The starting design is a 114-residue nanobody modelled against a cytosolic protein from Bacillus, possibly a single domain of it.

Target: MSVIHDQFDAISIRNVHRQLKEIQMIATTNRCIDWELASALDHVTRAAGMLCNVIEEHLDGTRSDVDALYYIEEKLSAALSMAKKIDNRREPV

Starting nanobody: QVQLVESGGGLVQAEGSLRLSCLVSGDDLSVDMMGWYRQAPGKQREFVARIEEGGKPSYADSVRGRFTISKDNSKKTLYLQMGSLQPEDTAVYYCRLIGFYLYWGQGTQVTVSS

In silico complex, binder last:
């Protein structure tokens, strides 16, 4: 049994996945309030959602042809770009 | 809740054309990858085509040059234009969403007669 089977169960990971989806939907619904923050949160939650997909497939014994790492890296690259724009908004004291 | 509904399958003669559609509800297809897979009787499901969120397509070698994947984000629809169809293309075709969650459609039958 892998370390993942020791530390994760399918019900718990599906609950984590669902909570991430709720956060992602709130981020996209509220883009007009703060575009960069909402976009960063959206992309981070999508990366986390793909990690959940990988864990769920592993627990199920399924392999897919999805390049999960590529997806995660692309989403985090976009999120980092938005986070840097937020950081650049800081005013000097 | 995401739903994927394929349509446009049917019976067609060799060298004919079909256009498959996949209507997506409950998600925004502009931000994820989507694709088409197929399964012939007695065979494993195989990759046919994929389109990235930005619109970049990729194809299995067996369909390159004959099939075109595209999407219309405003209609929430993924397409597969299939040309120069051969009996070997006979299969159930499945829509695939690759994003926050991973989904399969129910499939649509394509039958190519000689």
């Amino acid at each position: 049994m892998s370390v993942i089977h020791d530390q994760f169960d399918a019900i718990s990971i599906r609950n984590v996945h669902r909570q991430l989806k709720e956060i992602q939907m709130i981020a996209t619904t509220n883009r007009c309030i703060d575009w960069e923050l909402a976009s960063a949160l959206d992309h981070v939650t999508r990366a986390a959602g793909m990690l959940c997909n990988v864990i769920e497939e592993h627990l199920d014994g399924t392999r897919s042809d999805v390049d999960a790492l590529y997806y995660i890296e692309e989403k985090l690259s976009a999120a980092l770009s938005m986070a840097k724009k937020i950081d650049n908004r800081r005013e000097p004291v | 809740q995401v739903q994927l509904v394929e349509s446009g399958g049917g019976l067609v003669q060799a060298e004919g054309s079909l256009r498959l559609s996949c209507l997506v509800s409950g998600d925004d297809l502009s931000v994820d990858m989507m694709g088409w897979y197929r399964q012939a009787p007695g065979k494993q499901r195989e990759f046919v085509a994929r389109i990235e969120e930005g619109g970049k397509p990729s194809y299995a070698d067996s369909v390159r040059g004959r099939f075109t994947i595209s999407k219309d984000n405003s209609k929430k629809t993924l397409y597969l234009q299939m040309g120069s169809l051969q009996p070997e293309d006979t299969a159930v075709y499945y829509c695939r969403l690759i994003g926050f969650y991973l989904y399969w459609g129910q499939g649509t039958q394509v039958t190519v007669s000689s």

With each chain numbered sequentially, the nanobody's CDR3 lies against target helices. Its Phe100 sits among the target's His17, Leu20, Lys21, Thr45, Arg46 and Gly49, flanked by Tyr101, and the loop's backbone hydrogen-bonds to target His17 and Asn53. In CDR1, Asp32 forms a salt bridge with target Arg46. All structures and outcomes here come from computational predictions assessed at the interface, not from measurements. Each variant is compared with the working design, the best so far.

The first variant, Val31Ile with Phe100Tyr and Tyr101Phe, ranks worse. It cannot be placed reliably on the target, so there are no new contacts to read. A hydroxyl may be unwelcome in the largely nonpolar site around binder position 100, but the substitutions cannot be separated.

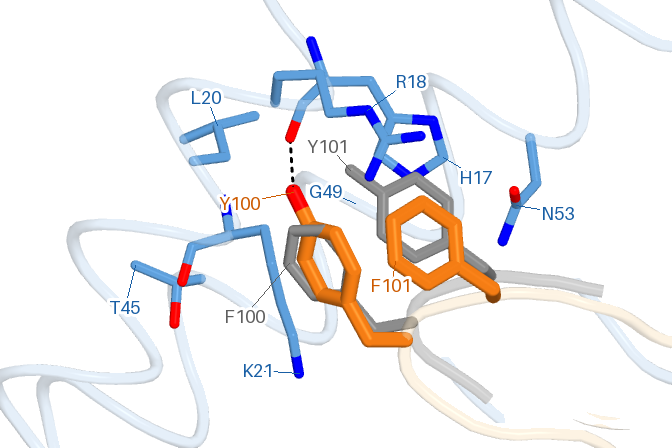
Phe100Tyr and Tyr101Phe near target His17, Leu20 and Lys21, with old side chains gray, new ones orange and target residues blue. Throughout, dashed lines are the polar contacts of just the one model drawn; a bond that most other predictions lack is treated as absent in the text.

Glu52Thr, Ile98Leu and Phe100Met together are predicted to bind more tightly. Thr52 in CDR2 rests against target Tyr70 and Glu74, while Leu98 settles onto target Met50, Asp67 and Tyr71, where isoleucine made only glancing contacts. Met100 keeps the backbone hydrogen bonds and trades target Arg46 and Gly49 for Gln24. The binder's Tyr37 and Arg50 also engage target Asp67. Closer fit plausibly explains the shared gain, and this becomes the working design.

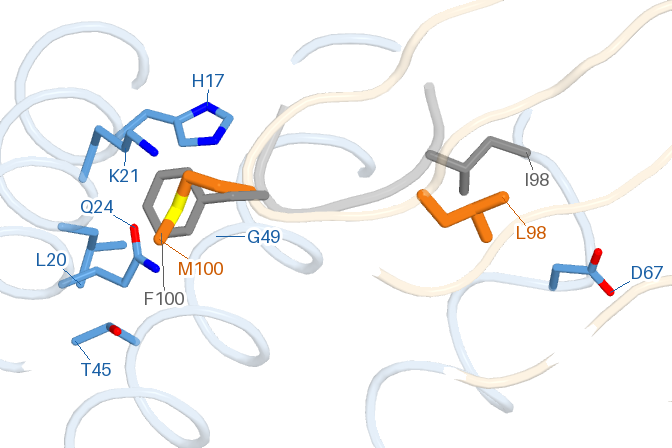
Phe100Met and Ile98Leu with target Leu20, Gln24 and Asp67.

Combining Asp32Lys, Leu98Ile and Leu102Phe gives a large predicted loss. Asp32 had paired with target Arg46 and Lys75, whereas lysine puts a positive charge beside Arg46, a likely source of repulsion. Ile98 loses leucine's close fit and the links to target Asp67 disappear, although Phe102 covers more surface.

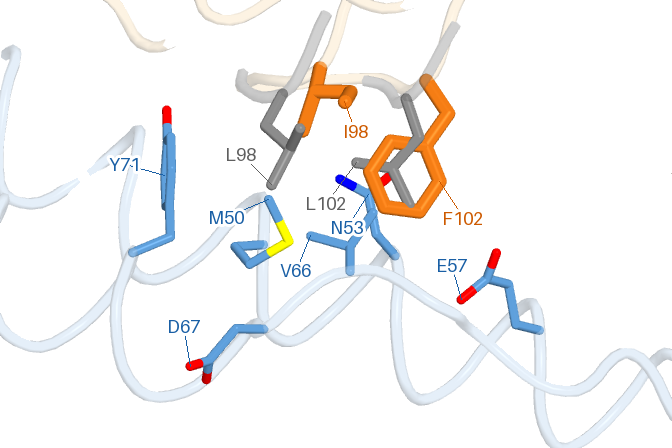
Leu102Phe and Leu98Ile with target Met50, Glu57 and Tyr71.

Ser30Pro alone is predicted to be beneficial and is carried forward. This CDR1 serine only grazed target Arg46, and proline makes no consistent contact. The effect may be indirect, through loop shape: elsewhere the binder's Ser58 gains a hydrogen bond to target Tyr70.

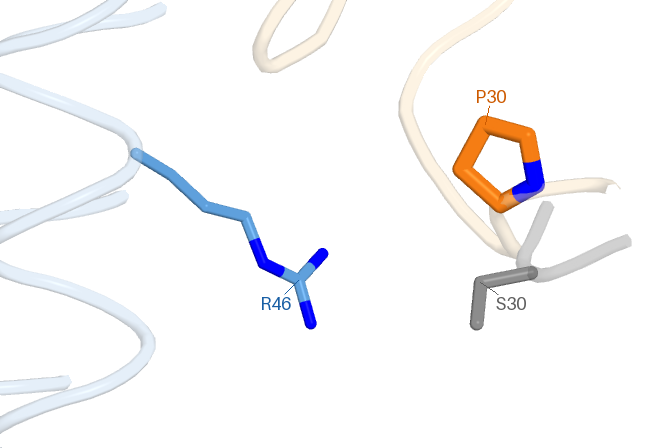
Ser30Pro near target Arg46.

With Gly99Tyr, predicted affinity falls sharply. The tyrosine reaches target Gln24 and Arg46, but glycine's backbone hydrogen bond to target Asn53 is gone. The binder's Glu53 also loses its salt bridge to Arg46, and its Met100 leaves target His17. In this setting the ring seems to disturb its neighbours.

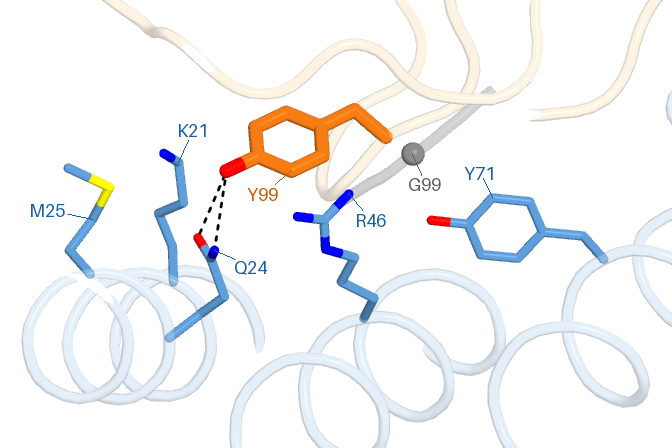
Gly99Tyr with target Gln24 and Arg46.

Met33Thr, Gly99Tyr and Tyr101Arg in combination are predicted to be neutral, and the working design stands. Tyr99 again bonds to target Gln24, and Thr33 bonds to target Glu74. Arg101 gives up tyrosine's contact with target Lys21 but hydrogen-bonds to His17 and forms a salt bridge with Glu56. These new interactions may offset the cost of Tyr99.

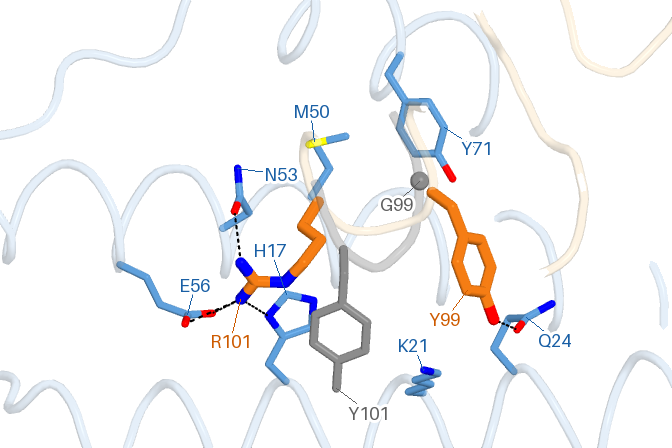
Tyr101Arg and Gly99Tyr with target His17, Gln24 and Glu56.

Met33Thr by itself ranks about the same and is not kept. Methionine in this CDR1 position spans target Tyr70, Tyr71 and Glu74, while threonine retains only Tyr71. Salt bridges are lost elsewhere, perhaps balanced by new hydrogen bonds such as binder Glu53 to target His43.

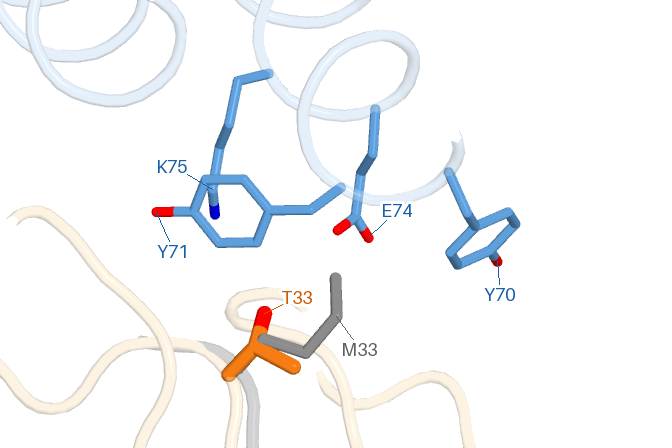
Met33Thr with target Tyr70, Tyr71 and Glu74.

On its own, Tyr101Arg is predicted to bind more weakly. The ring's contacts with target His17 and Lys21 give way to a probably repulsive approach between arginine and Lys21. The Glu56 salt bridge seen alongside Thr33 and Tyr99 does not form, so arginine's value appears to depend on its neighbours.

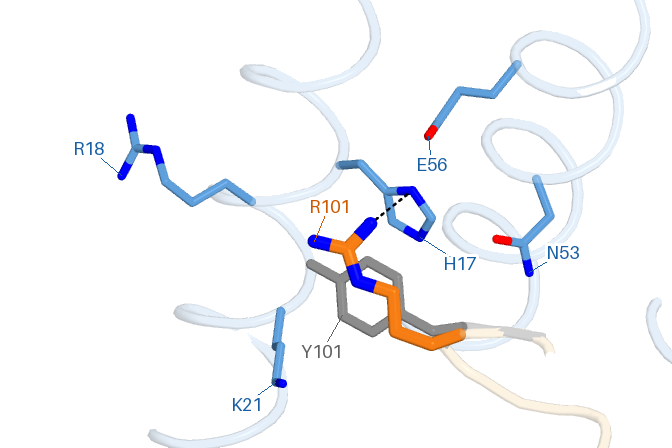
Tyr101Arg with target His17, Lys21 and Glu56.

The variant carrying Arg50Asn, Met100Phe and Leu102Met ranks far worse. Phe100 and Met102 both touch more of the target than their predecessors. In CDR2, however, Asn50 is short and uncharged, giving up arginine's salt bridge to target Asp67 and only brushing Tyr70. That is a likely cost, though it is not isolated here.

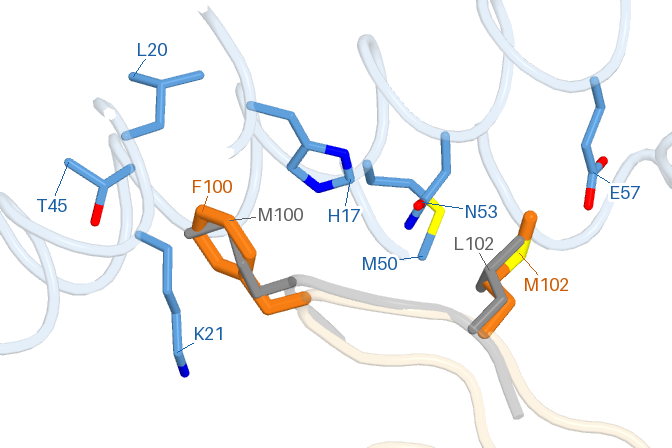
Met100Phe and Leu102Met with target Leu20, Met50 and Glu57.

Arg96His, Met100Asn and Tyr101His are together predicted to be strongly deleterious. His96 touches target Val66 but lacks arginine's salt bridges to Glu57 and Asp65. Asn100 bonds to target Gln24 while losing Leu20, Thr45 and the backbone hydrogen bonds, and His101 holds only target Lys21. The new polar contacts seem a poor exchange for a well-seated CDR3.

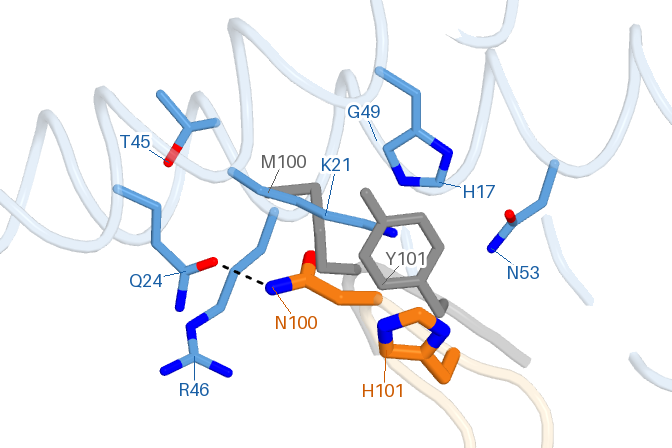
Met100Asn and Tyr101His with target His17, Lys21 and Gln24.

Predicted affinity rises with Pro30Ile, Met100Leu and Leu102Ser, and all three enter the working design. Leu100 keeps the backbone hydrogen bonds and, while no longer resting on target His17, adds Arg46 and Gly49. Ser102 gives up target Met50 but gains a backbone hydrogen bond to Asn53. Ile30 only skims the target. The binder's Arg96 and Trp104 also bond to the target's Val66 backbone and Glu57, respectively, suggesting that a small residue at 102 lets this stretch sit closer.

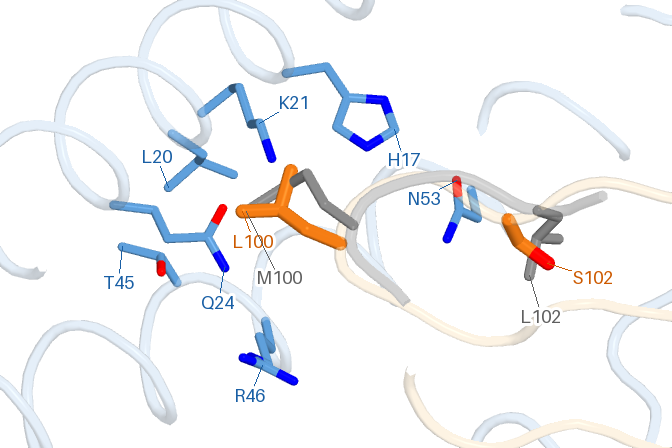
Met100Leu and Leu102Ser with target Leu20, Arg46 and Asn53.

A large predicted loss follows from Thr52Lys, Leu100Asp and Tyr101Ser. No dependable binding arrangement emerges. Thr52 had no lasting contact by this stage, so the likelier causes are a charge placed in leucine's nonpolar site and the removal of the ring lying against target His17 and Lys21.

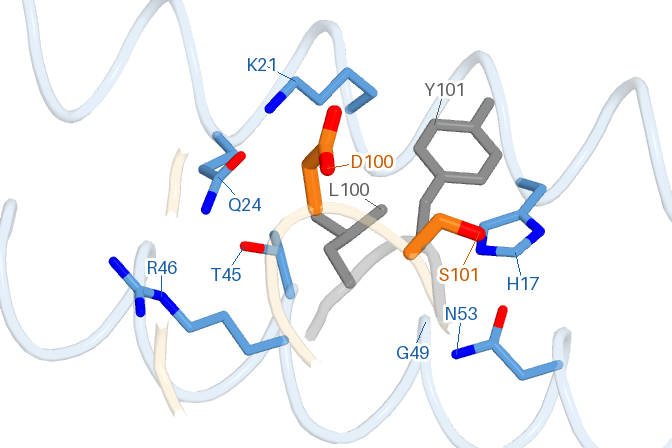
Leu100Asp and Tyr101Ser, overlaid on the earlier design's pose, with target His17, Lys21 and Thr45.

Asp32Tyr, Arg50Ser and Gly99Pro are predicted to bind much more weakly as a set. The nanobody moves on the target. Tyr32 bonds to target Lys21 in place of the salt bridges to Arg46 and Lys75, and Ser50 loses target Asp67 and Tyr70. Pro99 finds new contacts but drops the bond to target Asn53. Losing the charge pairs may be what lets the binder slide.

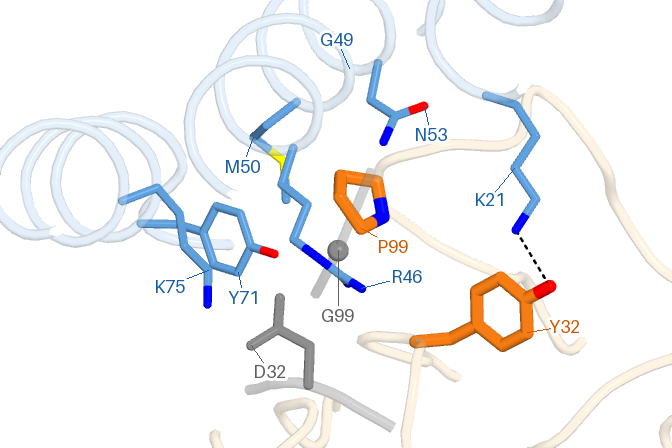
Gly99Pro and Asp32Tyr with target Arg46, Asn53 and Lys75.

The single substitution Arg50Glu ranks far worse. Arginine paired with target Asp67 and lay against Tyr70, and glutamate does neither. The binder's Tyr37 also lets go of Asp67, and its Met33 of Tyr70. This acidic spot appears to need a positive partner that supports the surrounding contacts.

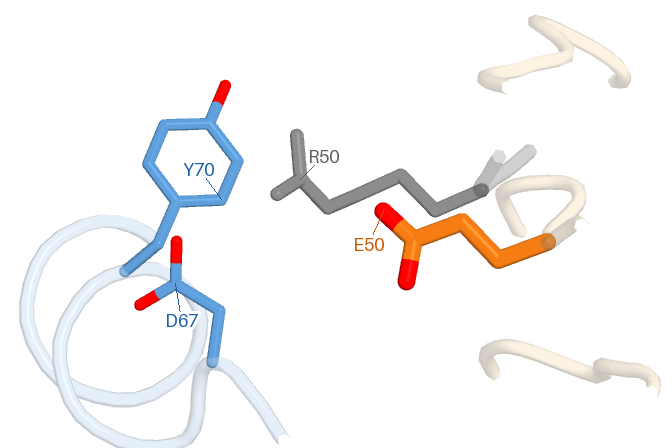
Arg50Glu with target Asp67 and Tyr70.

For Ser102Arg, predicted affinity drops steeply. Arginine forms salt bridges with target Glu57 and Asp60, but serine's backbone bond to target Asn53 is lost. The binder's Leu100 also leaves target Thr45 and Gly49, and its Arg96 releases the Val66 backbone. The long side chain probably unseats CDR3, costing more than exposed salt bridges return.

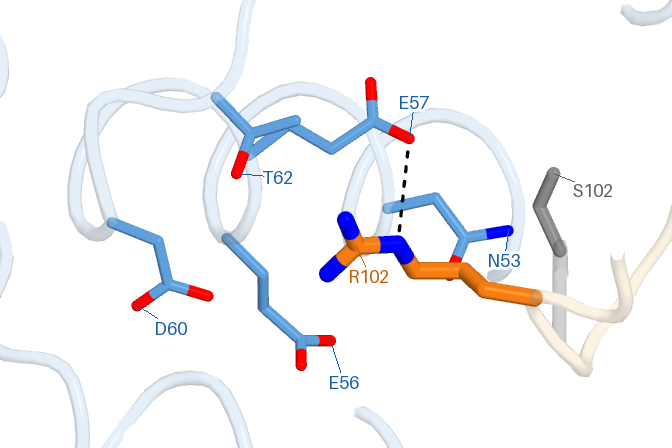
Ser102Arg with target Asn53, Glu57 and Asp60.

Asp32Leu with Leu98Phe and Leu100Ile brings a large predicted loss. Phe98 touches the same target residues as leucine, and Ile100 loses only target Gly49. The clearest change is at Leu32, which cannot form aspartate's salt bridges to target Arg46 and Lys75 or its hydrogen bond to Tyr71, making it the main suspect.

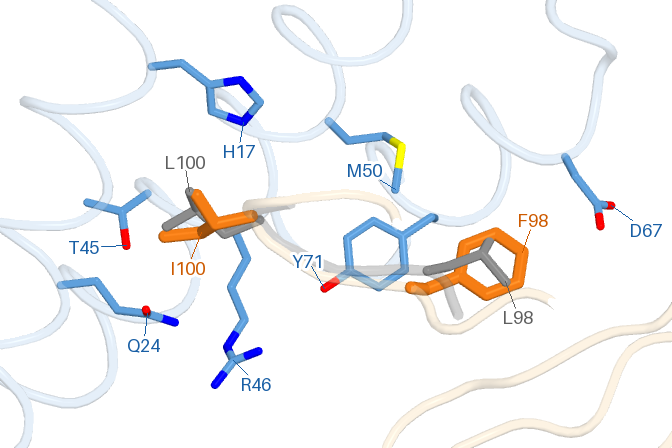
Leu100Ile and Leu98Phe with target Thr45, Met50 and Tyr71.

Gly99Tyr, Leu100Phe and Tyr101Arg together are predicted to be strongly deleterious. Tyr99 bonds to target Lys21 and Gln24, Phe100 makes broad contact, and Arg101 again reaches target Glu56. Yet the backbone bonds from binder positions 99 and 100 to target Asn53 vanish, as does the binder's Arg96 bond to target Val66. The bulkier loop may sit less well, though the contacts do not fully explain the size of the loss.

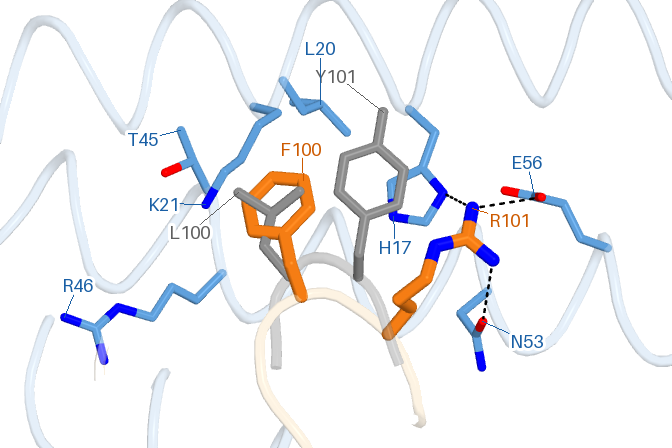
Leu100Phe and Tyr101Arg with target His17, Leu20 and Glu56.

The best design overall carries Ser30Ile, Glu52Thr, Ile98Leu, Phe100Leu and Leu102Ser relative to the start. It is predicted to bind far more tightly, with a confidently modelled interface.

Final nanobody: QVQLVESGGGLVQAEGSLRLSCLVSGDDLIVDMMGWYRQAPGKQREFVARITEGGKPSYADSVRGRFTISKDNSKKTLYLQMGSLQPEDTAVYYCRLLGLYSYWGQGTQVTVSS

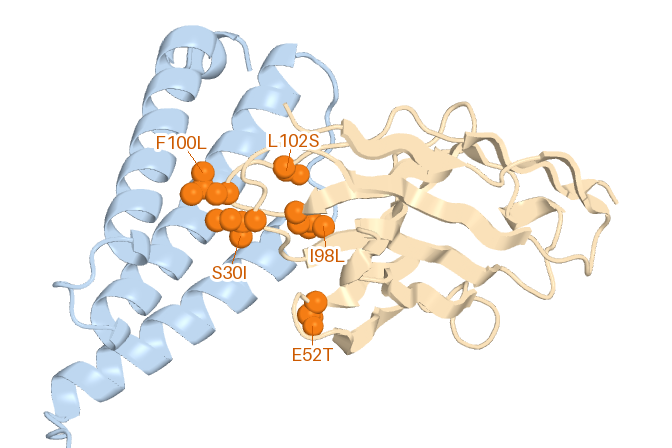
The final complex, with the target pale blue, the binder pale orange and side chains that differ from the start as orange spheres.

Against this target, the predictions favor a CDR3 whose backbone at binder positions 99, 100 and 102 bonds to target Asn53, with position 100 also bonding to His17. They favor glycine at 99 and a small residue such as serine at 102. Leucine at 98 suits target Met50 and Tyr71, and leucine or methionine at 100 suits the site around target Leu20 and Thr45, although neither position was changed alone. Tyrosine at 101 covers target His17 and Lys21.

Around that loop, the predictions favor matched charges: binder Asp32 facing target Arg46 and Lys75, binder Glu53 facing Arg46, and binder Arg50, with Tyr37 alongside, facing target Asp67. The binder's Arg96 and Trp104 hold the edge at target Val66 and Glu57, while its positions 30 and 33 appear more tolerant. The things to avoid are removing or reversing the charges at binder positions 32 and 50, polar side chains at 100, and added bulk at 99 or 102 that gains side-chain contacts at the expense of backbone hydrogen bonds.